# Side-chain replacements in a nanobody against a Pectinatus phage protein

The starting design is a 117-residue nanobody that lies across a mostly helical surface of its target, a putative DNA-packaging phage protein from Pectinatus (possibly just one domain of it).

Target sequence: MIVEITETKTYLRVDGDYDDALIKGLMLAGQEICLGILRVEESEADAKNEQLRTAIFYAVSYLYEHREEADHAALVRTLKALLSSIRKEAF

Starting nanobody: DVQLVESGGGVVQPGGSLRLSCVASGYISGIFIFGWYRQAPGKEREKVAHIYYDGATMYADSAKGRFTISRDESKNTVYLQMNSLRPEDTAAYYCRALSLDDIRFYWGQGTLVTVSS

Residues are numbered sequentially along each chain, without an antibody numbering scheme. All structures, and all gains, losses and ties, come from computation rather than measurement.

The nanobody's CDR1 loop meets target E32 and I33. CDR2 covers target G36 and the R39–E41 loop, while its Y53 touches target V76 and hydrogen-bonds to K80. CDR3 reaches target L26, L28, A29, I33, L63 and H72. Nanobody K47, D54 and R96 form salt bridges with target E41, R39 and E32, respectively.

Every replacement is in the nanobody. Each variant is made from and compared with the working design, initially the starting sequence.

## Y52→G/A56→L

In CDR2, Y52 rests on target G36 and A56 grazes target R39. What follows from removing the ring and enlarging the alanine?

Result: Predicted affinity decreases, and the variant has no reliable placement. A lost ring contact or crowding near R39 could be responsible.

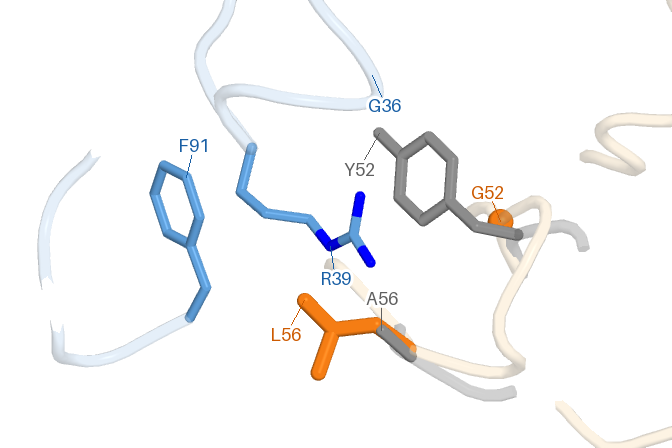
Y52→G/A56→L laid onto the earlier pose near target G36, R39 and F91, with old side chains gray, new ones orange and target residues blue. In every panel, a dashed line is a polar contact in that particular model; the text goes by what most predictions agree on, which may be fewer bonds.

## I33→F/M58→L

Nanobody I33 touches target E32, and M58 lies along target R39, V40 and E41. How do phenylalanine and leucine fare?

Result: Predicted affinity increases, and this becomes the working design. F33 still touches E32, and L58 contacts R39 and V40. Nanobody R96 loses its salt bridge, and D101 its hydrogen bond and packing with target H72. Better nonpolar fit may outweigh these losses, but neither replacement can be credited alone.

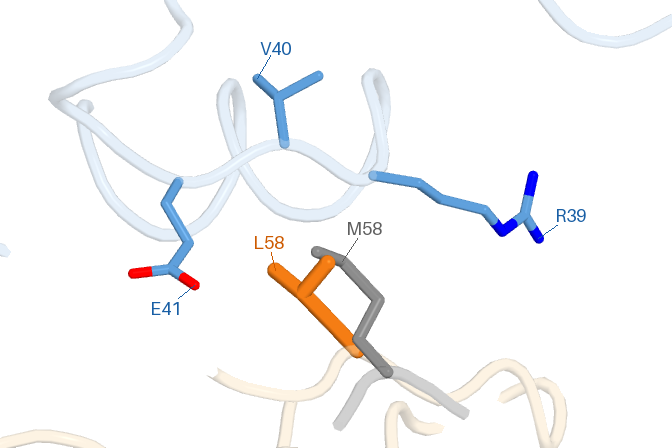
M58→L beside target R39, V40 and E41.

## D101→S/F105→Q

In CDR3, D101 brushes target R67 and H72, while F105 covers target L28, A29 and E32. What do two neutral, polar residues do here?

Result: Predicted affinity decreases sharply. S101 only skims target R67, E68 and H72, and Q105 makes no lasting contact. Losing the ring's nonpolar surface is the likelier cause, though it is not isolated.

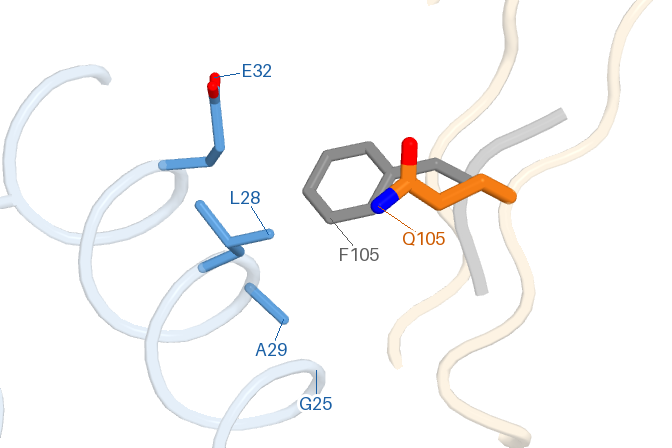
F105→Q near target G25, L28, A29 and E32.

## Y52→S

Y52 lies against target G36. Can a small hydroxyl side chain stand in?

Result: There is a large decrease in predicted affinity, and the pose becomes uncertain. Glycine leaves the helix backbone exposed, offering a surface that probably suits a flat ring.

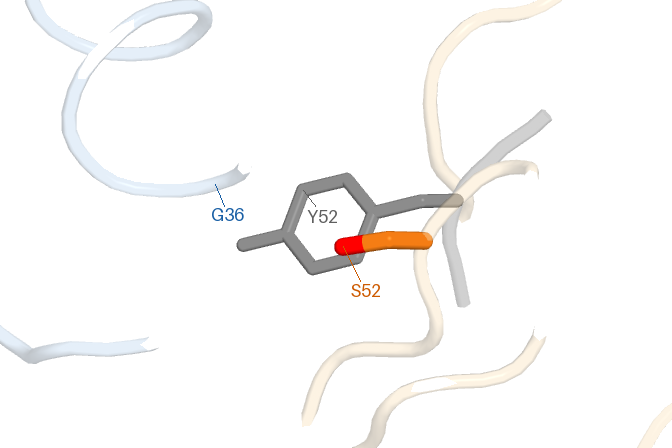
Y52→S beside target G36.

## F105→I

F105 spans target L28, A29 and E32. How does a branched hydrophobic residue compare?

Result: Predicted affinity decreases. I105 keeps only L28, although nanobody R96 and D101 regain their bonds to target E32 and H72. The ring's broad coverage seems to matter more than those bonds.

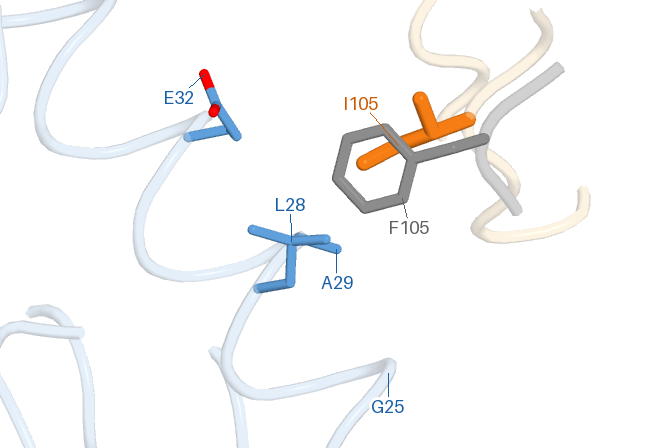
F105→I near target G25, L28, A29 and E32.

## L98→I

L98 in CDR3 sits against target A29. What happens with its isomer?

Result: Predicted affinity decreases steeply, with no dependable pose. Isoleucine branches closer to the backbone, which may spoil the fit against this small residue.

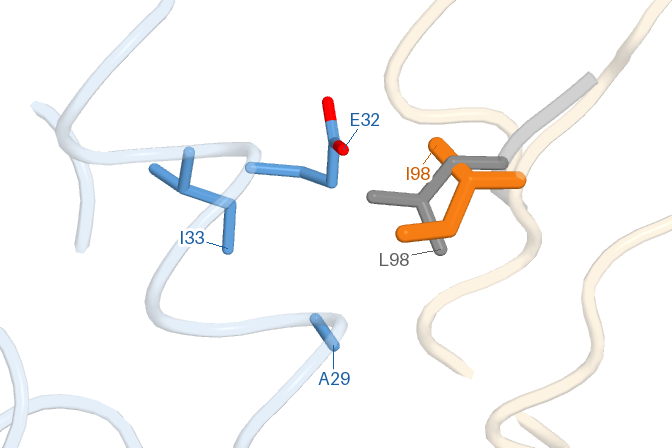
L98→I near target A29, E32 and I33.

## F32→S

F32 in CDR1 leans on target I33. What does serine do there?

Result: The decrease in predicted affinity is large, and the complex is no longer modelled with confidence. Serine probably cannot replace the ring's hydrophobic contact.

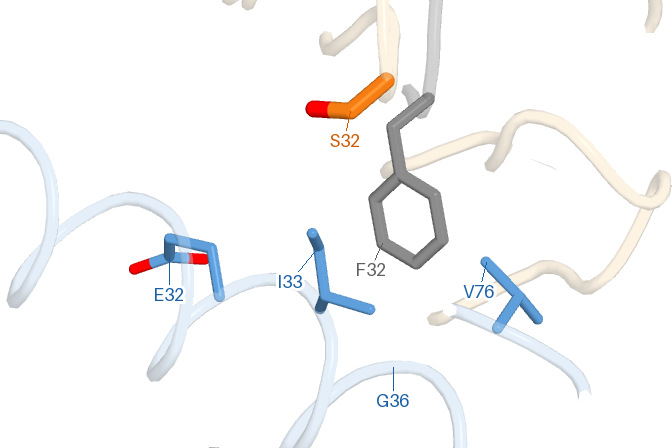
F32→S near target E32, I33, G36 and V76.

## F32→Y/D54→N

F32 contacts target I33, and D54 pairs with target R39. What comes of adding a hydroxyl and removing a charge?

Result: Predicted affinity decreases greatly, and no clear pose emerges. The hydroxyl may be poorly accommodated, and asparagine cannot form the salt bridge; either could explain it.

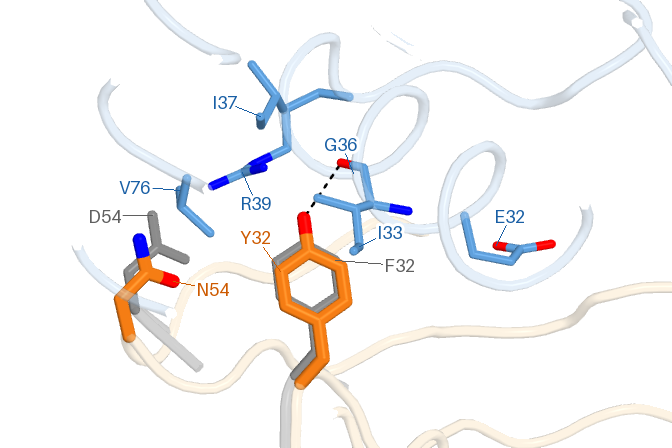
F32→Y/D54→N near target E32, I33, G36, I37, R39 and V76.

## L58→D

L58 touches target R39 and V40. How does an acid fare beside that arginine?

Result: A steep decrease in predicted affinity comes with an unresolved pose. Aspartate offers little nonpolar surface for V40 and may be repelled by nearby target E41.

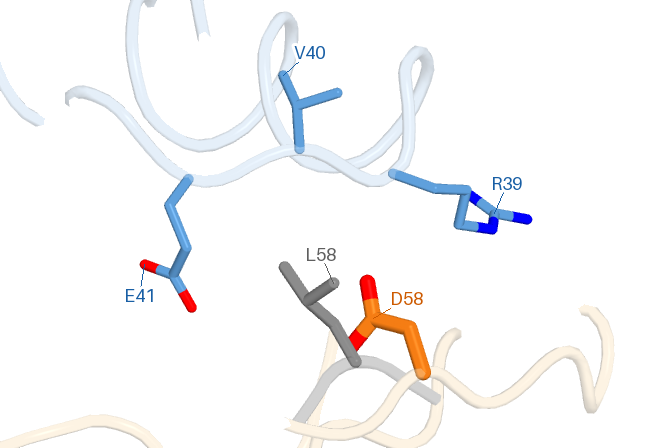
L58→D beside target R39, V40 and E41.

## L58→Y/D101→E

L58 meets target R39 and V40, while D101 lightly contacts target R67 and H72. What if both grow?

Result: Predicted affinity decreases sharply, and the nanobody cannot be placed reliably. Tyrosine may be too bulky for the loop, but glutamate could also contribute.

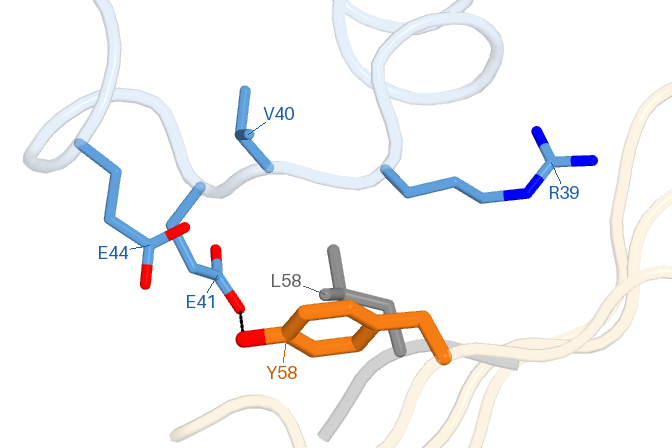
L58→Y near target R39, V40, E41 and E44.

## L98→V

L98 contacts target A29. What does a shorter hydrophobic residue do?

Result: Again predicted affinity decreases greatly, without a trustworthy pose. Valine shares isoleucine's early branch, suggesting that leucine's shape and reach matter here.

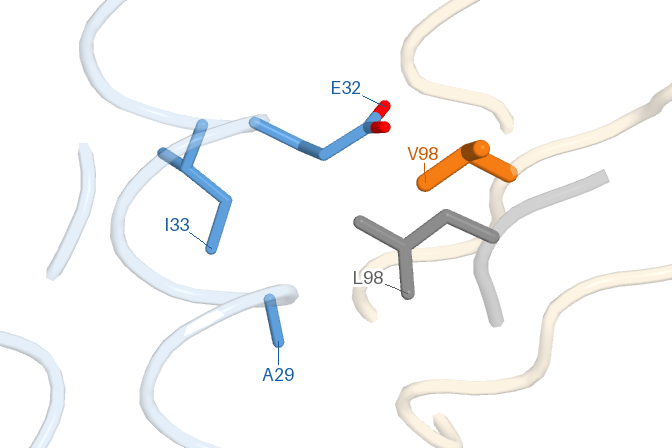
L98→V near target A29, E32 and I33.

## F32→H/L58→M

F32 rests on target I33, and L58 on target R39 and V40. How does histidine fare alongside the original methionine?

Result: Predicted affinity shows a large decrease, and the pose is uncertain. Since the starting design accommodates M58, the polar histidine ring is the stronger suspect.

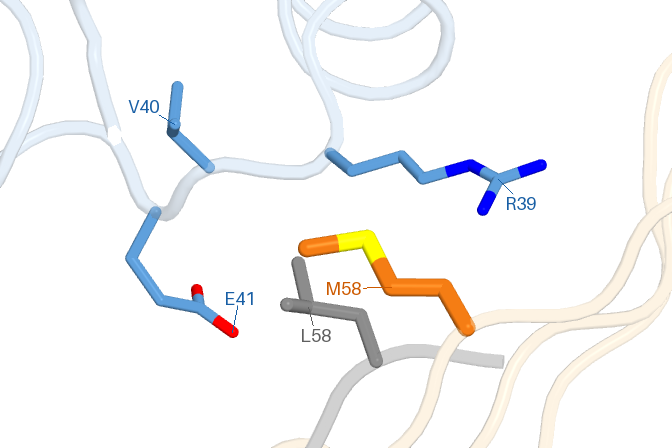
L58→M beside target R39, V40 and E41.

## D101→N

D101 sits at the fringe of target R67 and H72. Does its charge matter?

Result: Predicted affinity is essentially unchanged, and the working design keeps D101. N101 just grazes H72, which nanobody I103 now also contacts. The charge appears to contribute little.

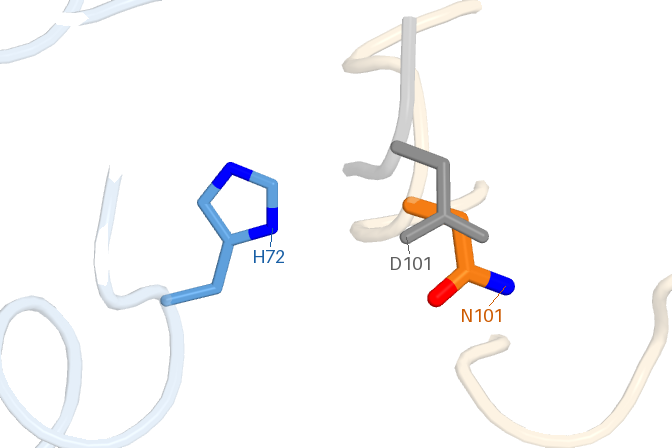
D101→N beside target H72.

## Y52→M

Y52 covers target G36. How does a flexible hydrophobic chain compare?

Result: Predicted affinity decreases steeply, leaving no convincing pose. As with serine, the missing flat ring is a plausible cause.

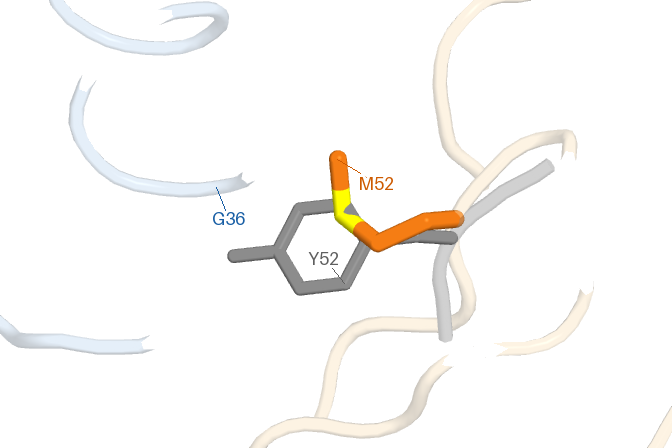
Y52→M beside target G36.

## A56→G

In the working design, A56 presses against target R39. What follows from removing its methyl group?

Result: Predicted affinity increases, and G56 joins F33 and L58 in the working design. It makes only glancing contact with R39, so added contact here is not the explanation. Glycine may relieve crowding or ease the CDR2 turn, consistent with the decrease for the variant carrying L56.

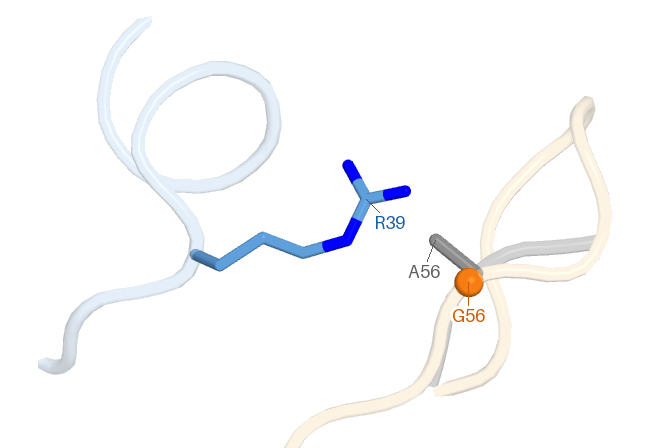
A56→G beside target R39.

## L100→H/F105→E

L100 touches target I33 and H72, with a backbone hydrogen bond to the latter. F105 covers target L28, A29 and E32. What do polar replacements do?

Result: Predicted affinity decreases greatly, and the placement is unreliable. Both replacements remove hydrophobic surface, and E105 may repel target E32; their effects cannot be separated.

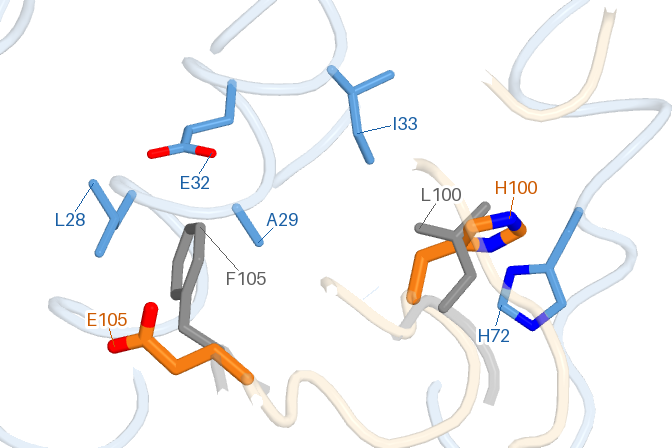
L100→H/F105→E near target L28, A29, E32, I33 and H72.

## F32→L/Y52→I

F32 now contacts target I33 and G36, and Y52 contacts target G36 and R39. Can aliphatic residues take their places?

Result: A large decrease in predicted affinity leaves the pose undefined. Branched chains may cover the helix around G36 less well than rings, though neither replacement is tested alone.

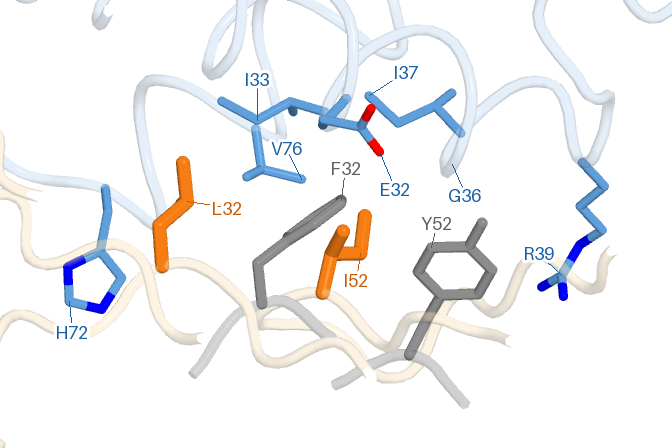
F32→L/Y52→I near target E32, I33, G36, I37, R39, H72 and V76.

## L58→P/D101→T

L58 now spans target R39, V40 and E41, while D101 brushes target H72. How do proline and threonine fare?

Result: Predicted affinity decreases sharply. P58 keeps only R39, and T101 skims target R67 and H72. Nanobody F33 loses target E32, although K47 gains packing and a salt bridge with target E41. Proline's short reach and constrained backbone are the likelier cause.

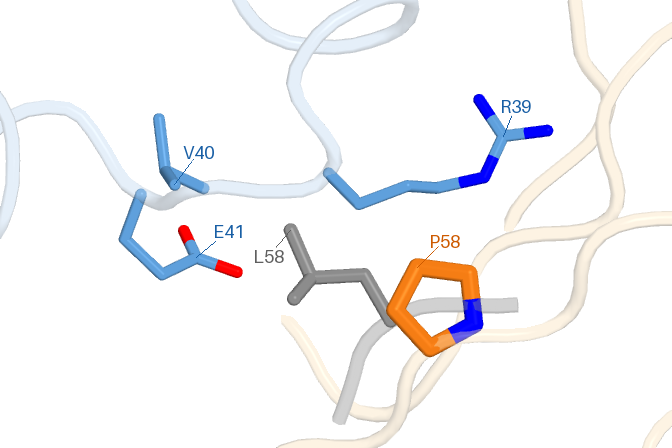
L58→P beside target R39, V40 and E41.

## Y52→M with G56 present

Y52 touches both target G36 and R39. What does methionine do in this setting?

Result: Predicted affinity again decreases steeply, although M52 keeps both contacts. Nanobody K47 gains packing and a salt bridge with target E41, but F32 loses target G36, and nanobody D61 approaches the like-charged target E44. The tyrosine ring may help position its neighbors.

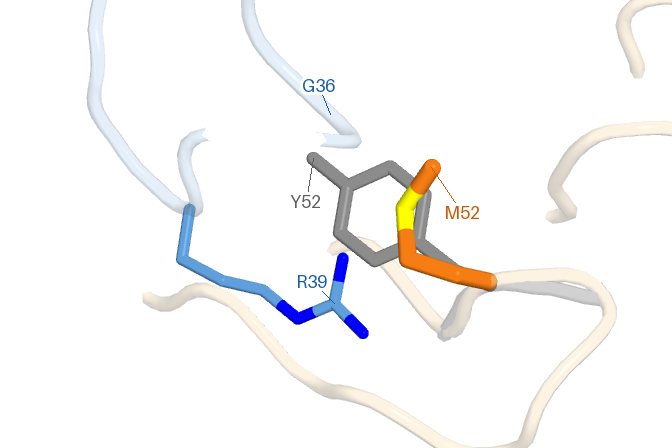
Y52→M beside target G36 and R39.

## The final design

The best design overall carries I33→F/A56→G/M58→L. Its predicted affinity is far higher than the starting design's, and its modelled interface is moderately confident.

Final nanobody: DVQLVESGGGVVQPGGSLRLSCVASGYISGIFFFGWYRQAPGKEREKVAHIYYDGGTLYADSAKGRFTISRDESKNTVYLQMNSLRPEDTAAYYCRALSLDDIRFYWGQGTLVTVSS

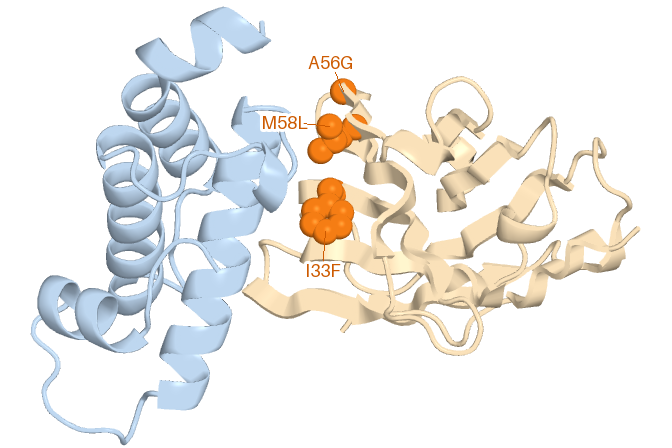
The final complex, with the target pale blue, the nanobody pale orange and side chains that differ from the start as orange spheres.

## What this target wants from a binder

The predictions favor closely fitted nonpolar contacts along the target helix from L28 to G36. On the nanobody, that means phenylalanine at 32 against target I33 and G36, tyrosine at 52 over G36 and R39, leucine at 98 against A29, and phenylalanine at 105 across L28, A29 and E32. Near the target's R39–E41 loop, they favor glycine at nanobody position 56 and leucine at 58, the latter introduced together with F33.

Nanobody Y53, D54, L100 and I103 complete the modelled interface. Y53 hydrogen-bonds to target K80, D54 pairs with R39, L100 meets I33 and H72, and I103 touches L26, L63 and R67. None is replaced alone, so their individual requirements remain uncertain. Position 101 accepts either aspartate or asparagine.

The predictions argue against losing the rings at nanobody positions 32, 52 and 105, branching near the backbone at 98, or placing an acid at 58. Tyrosine and proline at 58 also look unfavorable, though only in paired replacements. In these models, a salt bridge gained elsewhere does not make up for poorer packing.